The starting design was an 81-residue minibinder that laid its four-stranded sheet against the strands of a CdiI immunity protein domain-containing protein from Cyanobacteriota.

Target: MLMESPLRDEVRRLADEAFHHKLISGYGDGEFSDEFQIVFQGKPRHYPLDAARVFLRRLLESEVSQQA

Starting binder: SEEEDYEFLEGIDLIFEAKSGRINQVRVLADRNKKTGRYGIYFVVNGNLEPLRISSKKRFKRELKKAKRKLRRTKKELKAQ

Predicted structure:
Amino acid sequence: MLMESPLRDEVRRLADEAFHHKLISGYGDGEFSDEFQIVFQGKPRHYPLDAARVFLRRLLESEVSQQA
Amino acid sequence: SEEEDYEFLEGIDLIFEAKSGRINQVRVLADRNKKTGRYGIYFVVNGNLEPLRISSKKRFKRELKKAKRKLRRTKKELKAQ
């Protein structure tokens, strides 16, 4: 198991972007190597990496659409 | 999925301005994995999440108390920056 898989790297980049746009309140590695944790709406959310990617992409796409 | 597998237990969220004017956010969150019975304590400083996994309810109560003290200390330290 490597902590530096391409998928994990992408999810981490998306999460960092979402955090800096104030869309999430925190992020970090999950309990298992194929999971990721996102603090959203006051709660820890526990996602498989591919689900985290979908969630973060949707969140970021929604925010971009709302910005002028 | 996560709502079905985890029971949310507690959330403390502190937002404050440091001496420098920087806005900081620190949090302690706790939940329980319903499938494994393990507790999670999540210490979050300006987005960086540090989890702690605990199997014992007795240890969980102690560690949560420690996390709350750490939260207060971290706020004082960041506020002085």

All structures here were computed, and each change in binding reflects a prediction about the interface, not a measurement.

The binder's Phe8, Leu29, Asp31 and Tyr42 gathered around target Pro44, with Asp31 also hydrogen bonding to target His46. Binder Gly47 and Leu49 paired backbones with target Tyr27, while binder Arg38 and Arg53 formed salt bridges with target Glu31. Each variant was built on the best design so far, and mutations were carried forward only where stated.

### Variant 1: positions 8, 29 and 49

The binder received tyrosine in place of Phe8 and valine in place of both Leu29 and Leu49. Its predicted interaction with the target suffered badly. The original residues had rested against target Tyr27, Val39, Lys43 and Pro44. The shorter valines may have loosened that packing, but the variant could not be placed reliably, and no mutation could be singled out.

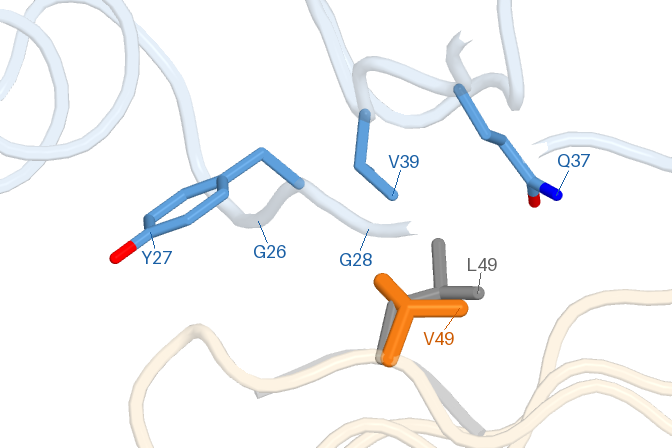
Valine in place of Leu49 near target Tyr27, Gln37 and Val39, with the old side chain gray, the new one orange and target residues blue. Here and below, any dashes link polar atoms that lie close in one sampled model; a bond that most other predictions lack is treated as absent in the text.

### Variant 2: positions 31, 42 and 46

Tyrosine in place of Asp31, phenylalanine in place of Tyr42 and lysine in place of Asn46 brought a large predicted impairment. Binder Asp31 and Tyr42 had both engaged target Pro44 and His46, whereas Asn46 only grazed target Phe19. With no trustworthy model of the new complex, the cause remained open.

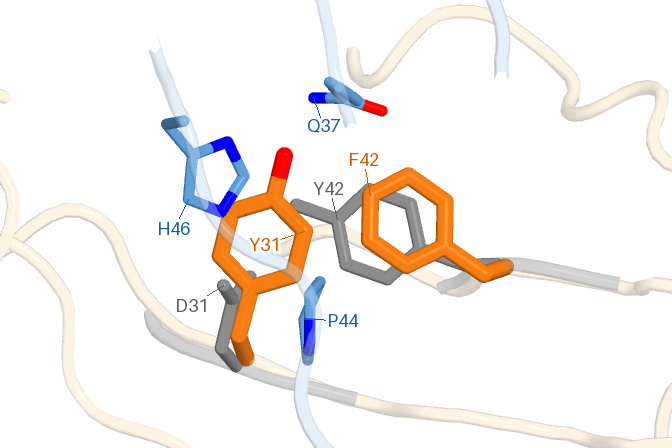
Tyrosine in place of Asp31 and phenylalanine in place of Tyr42, overlaid on the earlier pose beside target Gln37, Pro44 and His46.

### Variant 3: position 31

With glycine in place of Asp31, the binder was predicted to bind far less strongly than the best design so far. No dependable pose emerged, but glycine has no side chain to meet target Pro44 and His46, and its flexibility may also have unsettled the binder's second strand.

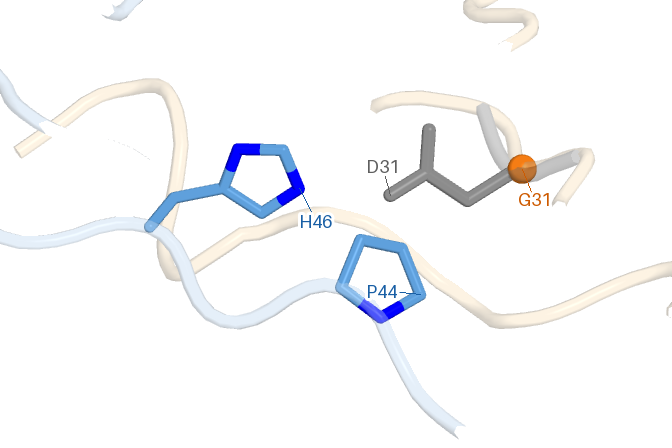
Glycine in place of Asp31, overlaid on the earlier pose beside target Pro44 and His46.

### Variant 4: position 31

With valine in place of Asp31, the modelled interaction suffered heavily, and the binder's placement was again uncertain. Valine suits strands, but its side chain cannot hydrogen bond. Together with the glycine result, this suggested that aspartate's polar contact with target His46 mattered.

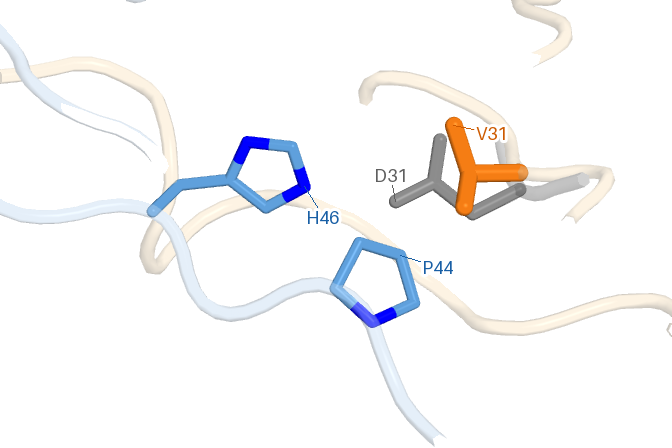
Valine in place of Asp31, overlaid on the earlier pose beside target Pro44 and His46.

### Variant 5: position 2

Serine in place of Glu2 gave a predicted improvement and was carried forward. This loop residue still lay against target Arg45 and His46 and added a hydrogen bond to the latter's backbone. Binder Tyr6 and Asn33 gained hydrogen bonds to target Glu31, as did binder Arg53 to target Gln37. A shorter side chain may have let the whole interface settle differently.

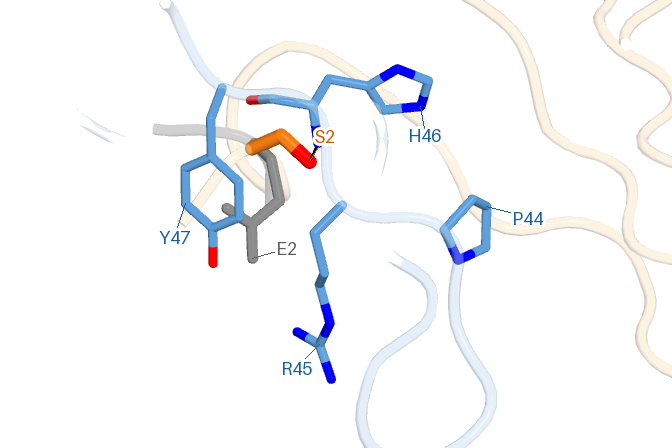
Serine in place of Glu2, beside target Arg45 and His46.

### Variant 6: position 49

With threonine in place of Leu49, predicted binding was far weaker. Leucine, on the fourth strand, had been leaning on target Tyr27 and Gln37. Threonine kept the backbone pairing and added a hydrogen bond to the backbone of target Tyr27, but lost that packing, which the extra bond apparently could not replace.

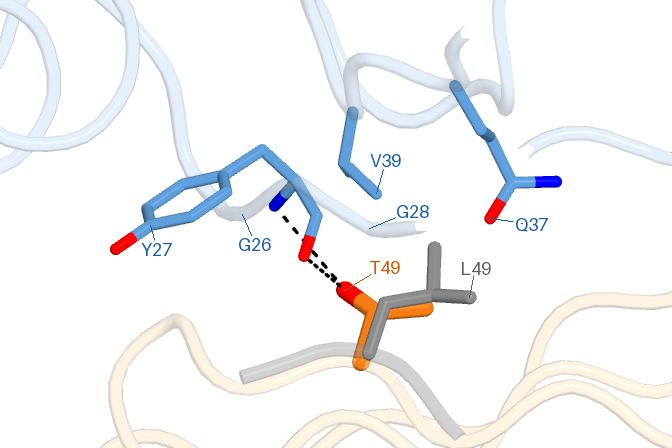
Threonine in place of Leu49, beside target Tyr27, Gln37 and Val39.

### Variant 7: position 53

With tyrosine in place of Arg53, the predicted interaction benefited, and the mutation was kept. Like arginine, tyrosine touched target Glu31 and hydrogen bonded to target Gln37, but it also bonded to that glutamate's backbone. Binder Tyr42 gained contact with target His46 too. The rigid ring may have held its polar tip in a more useful position.

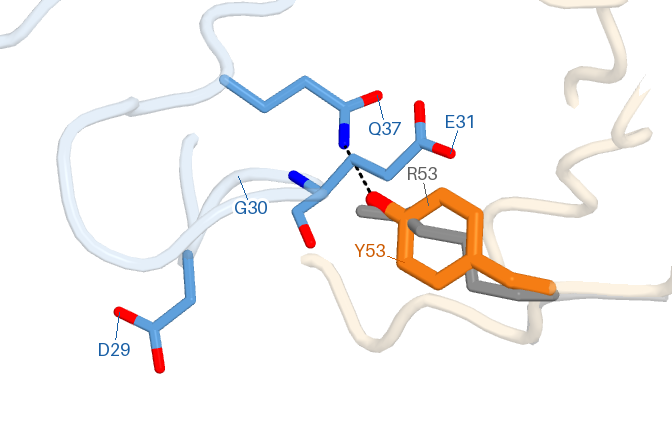
Tyrosine in place of Arg53, beside target Glu31 and Gln37.

### Variant 8: position 49

Phenylalanine in place of Leu49 produced a predicted impairment. The ring covered target Tyr27, Gly28 and Gln37, but the backbone bond to that tyrosine disappeared, and binder Tyr42 left target His46. It was plausibly too bulky to fit without shifting its neighbours.

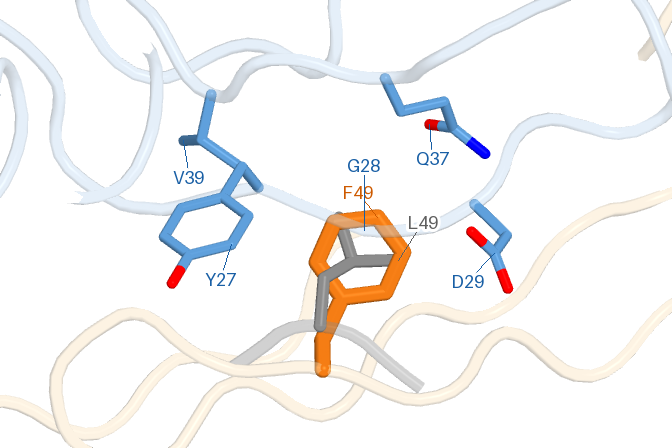
Phenylalanine in place of Leu49, beside target Tyr27, Gly28 and Gln37.

### Variant 9: positions 42, 47 and 49

This variant combined phenylalanine in place of Tyr42, glutamate in place of Gly47 and serine in place of Leu49. It was expected to bind less strongly than the best design so far. Binder Phe42 kept tyrosine's contacts. Binder Glu47 reached target Phe19 and Tyr27 but brought its negative charge near target Asp16, while binder Ser49 traded packing against target Gln37 for a hydrogen bond. Either repulsion or lost nonpolar surface could have contributed.

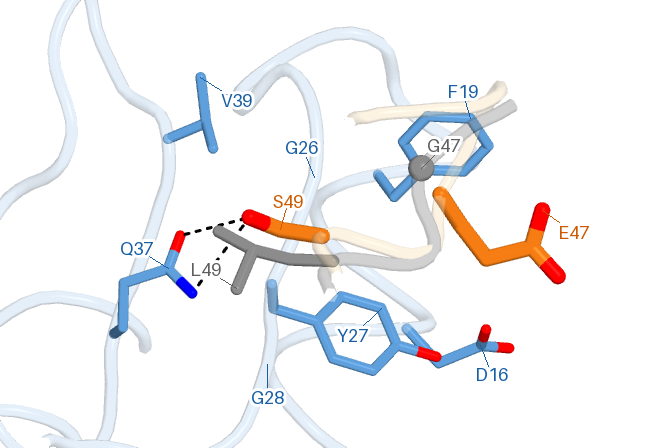
Glutamate in place of Gly47 and serine in place of Leu49, beside target Asp16, Phe19, Tyr27 and Gln37.

### Variant 10: position 49

Methionine in place of Leu49 left the predicted interaction essentially unaffected. It preserved the backbone bond and the contact with target Gln37, while its other packing moved from target Tyr27 to Gly28. A flexible, nonpolar chain seemed an adequate substitute.

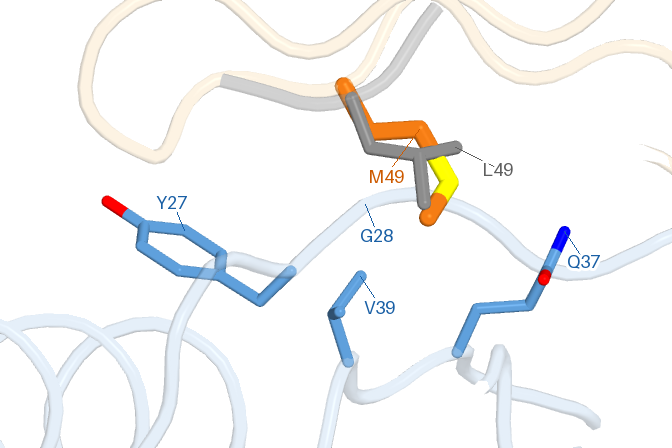
Methionine in place of Leu49, beside target Tyr27, Gly28 and Gln37.

### Variant 11: position 49

Asparagine in place of Leu49 meant a severe predicted impairment. The backbone pairing survived and a hydrogen bond to target Gln37 appeared, but leucine's packing vanished. Since the two residues are similar in size, polarity looked like the problem, as with threonine.

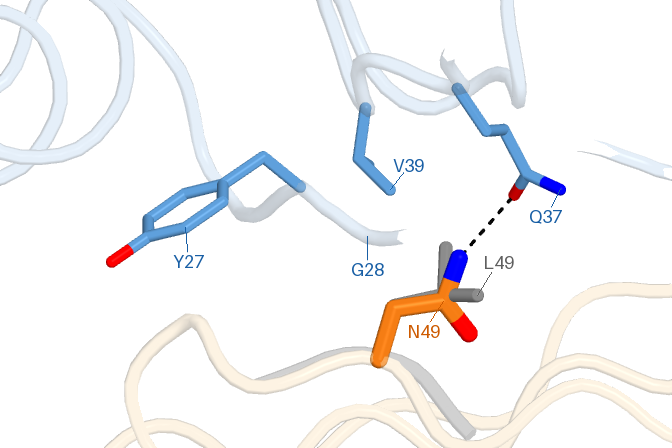
Asparagine in place of Leu49, beside target Tyr27 and Gln37.

### Variant 12: position 2

With alanine in place of Ser2, the binder was predicted to hold about as strongly as before. Alanine still touched target His46 but lost the bond to its backbone and the contact with target Arg45. That hydrogen bond therefore seemed insufficient to explain serine's earlier advantage.

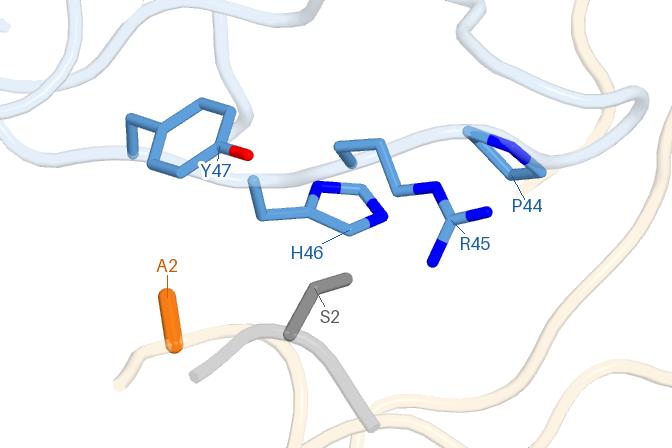
Alanine in place of Ser2, beside target Arg45 and His46.

### Variant 13: position 44

With leucine in place of the binder's Val44, the computed interaction hardly changed. Valine, on the third strand, had only brushed target Ser25, Gly26 and Val39. Leucine made fuller contact with the latter two, without evident benefit.

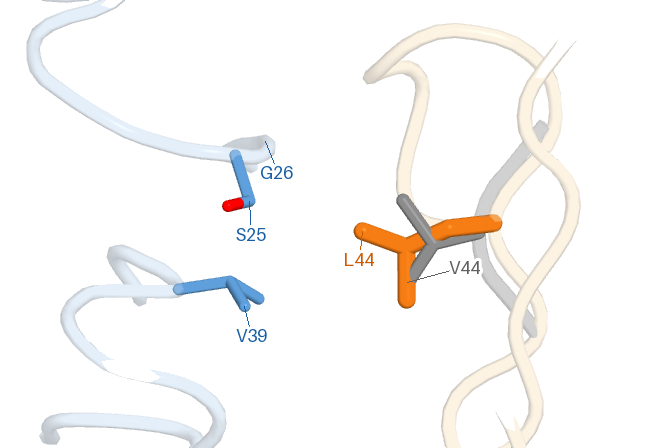
Leucine in place of Val44, beside target Ser25, Gly26 and Val39.

### Variant 14: positions 23, 42 and 53

Valine in place of Ile23, phenylalanine in place of Tyr42 and arginine in place of Tyr53 gave a large predicted impairment. In the binder, position 23 stayed off the interface and Phe42 retained its packing, but Arg53 found no stable partner. Binder Tyr6 and Asn33 also lost their bonds to target Glu31. Disruption around that glutamate was a plausible cause, though no mutation was isolated.

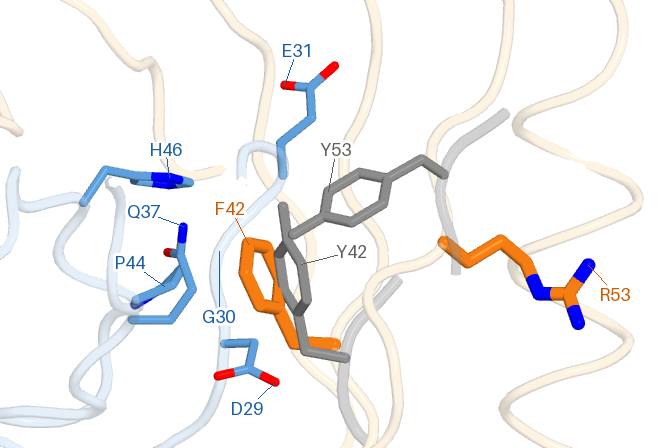
Phenylalanine in place of Tyr42 and arginine in place of Tyr53, beside target Glu31, Gln37, Pro44 and His46.

### Variant 15: positions 29, 31 and 47

With threonine in place of Leu29, histidine in place of Asp31 and proline in place of Gly47, modelled binding was much weaker. Binder Thr29 lost target Val39, and binder His31 touched target His46 without hydrogen bonding to it. Binder Pro47 retained the backbone pairing with target Tyr27. The result fitted the earlier sensitivity at position 31, although all three mutations may have contributed.

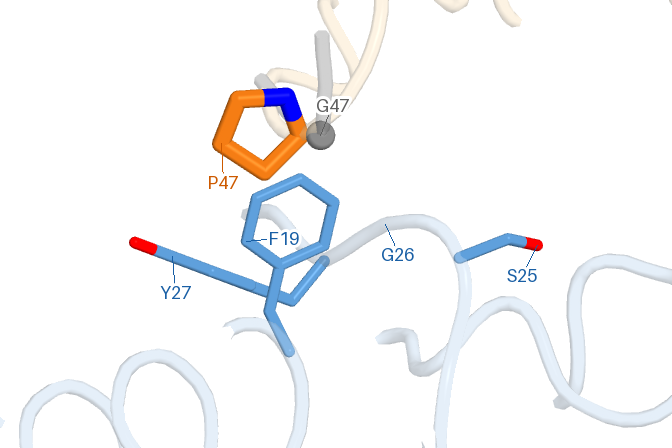
Proline in place of Gly47, beside target Phe19 and Tyr27.

### Variant 16: position 29

Phenylalanine in place of Leu29 left the predicted interaction much the same. The ring maintained contact with target Val39 and Pro44 and extended to target Gly42. This second-strand site apparently had room for a larger hydrophobic residue but no need for one.

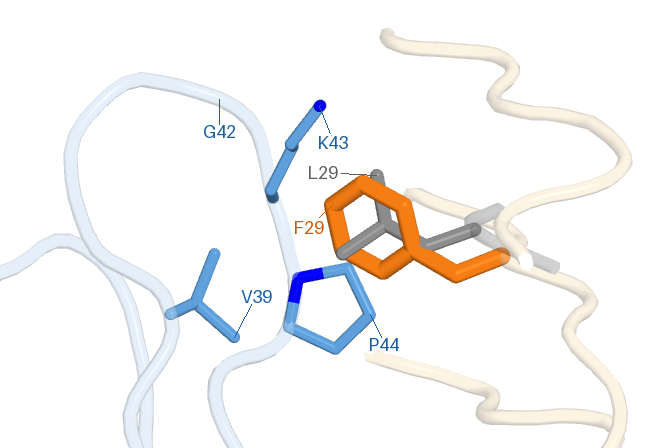
Phenylalanine in place of Leu29, beside target Val39, Gly42 and Pro44.

### Variant 17: position 2

Aspartate in place of Ser2 was a predicted wash. It still touched target Arg45 and bonded to the backbone of target His46. Since negative charge was tolerated, the original glutamate's drawback may have been its length.

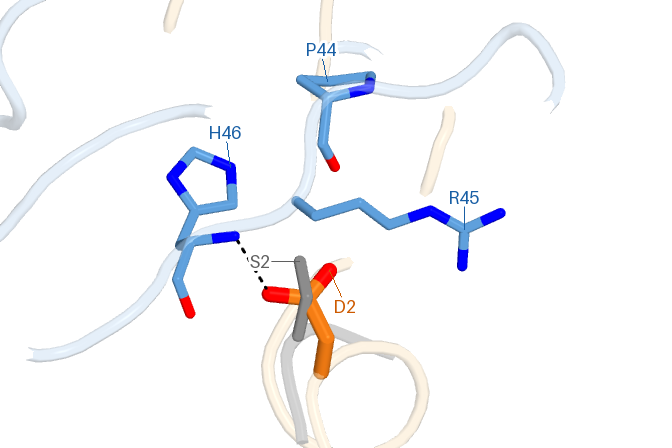
Aspartate in place of Ser2, beside target Arg45 and His46.

### Variant 18: positions 27, 46 and 49

This variant had glutamine in place of Arg27, phenylalanine in place of Asn46 and isoleucine in place of Leu49. It was predicted to bind more strongly than the best design so far, and all three were kept. Binder Gln27 preserved arginine's hydrogen bond to target Ser25, and binder Phe46 only skimmed target Phe19. Binder Ile49 lost the backbone bond but spread across target Gly26, Tyr27, Gln37 and Val39, while binder Tyr53 lost its hydrogen bonds. Broader packing may have helped, but the gain could only be assigned to the combination.

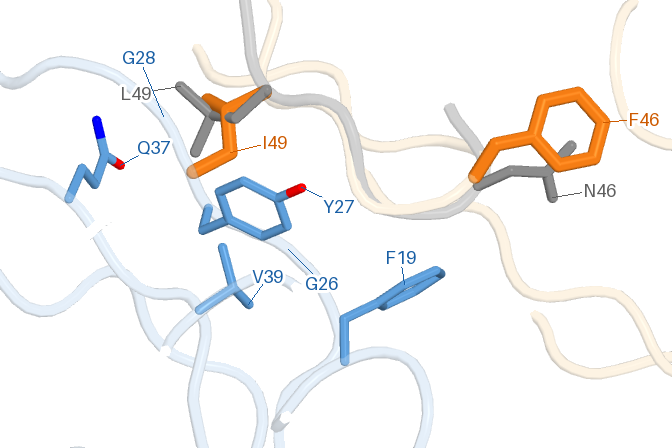
Isoleucine in place of Leu49 and phenylalanine in place of Asn46, beside target Phe19, Tyr27, Gln37 and Val39.

### Variant 19: positions 2, 24 and 49

With glutamate in place of Ser2, leucine in place of Asn24 and leucine in place of Ile49, the predicted interaction was largely unaffected. Binder Glu2 lost the bond to the backbone of target His46, and binder Leu24 made no lasting contact. Binder Leu49 and Tyr53 recovered their hydrogen bonds. These changes may have offset each other, and they cautioned against crediting isoleucine alone for the previous gain.

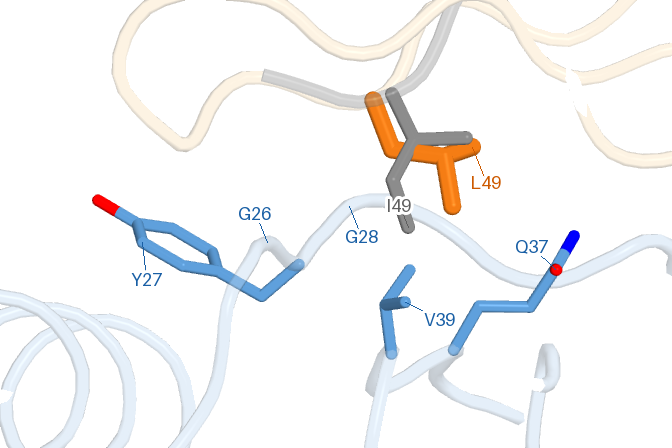
Leucine in place of Ile49, beside target Tyr27, Gln37 and Val39.

The best design overall was variant 18, with Ser2, Gln27, Phe46, Ile49 and Tyr53. Its interface was confidently modelled, and its predicted binding ranked far above the start.

Final binder: SSEEDYEFLEGIDLIFEAKSGRINQVQVLADRNKKTGRYGIYFVVFGNIEPLYISSKKRFKRELKKAKRKLRRTKKELKAQ

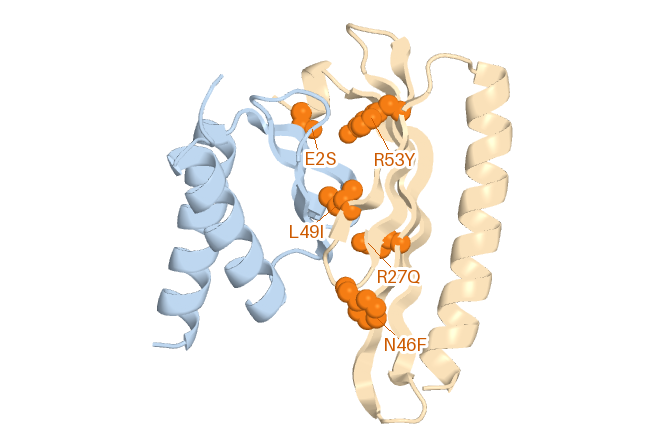
The final complex, with the target pale blue, the binder pale orange and side chains that differ from the start as orange spheres.

Against this target, the predictions favored a sheet that surrounded target Pro44 with aromatic or hydrophobic residues at binder positions 8, 29 and 42, plus Asp31 to hydrogen bond with target His46. At binder position 49 they favored a nonpolar, nonaromatic chain (leucine, methionine or isoleucine) facing target Tyr27 and Gln37. They also preferred a short residue at binder position 2 and tyrosine at 53, with binder Tyr6, Asn33 and Arg38 supplying polar partners for target Glu31. They disfavored replacing binder Asp31, putting a polar residue or phenylalanine at 49 and, less certainly, placing negative charge at 47 near target Asp16.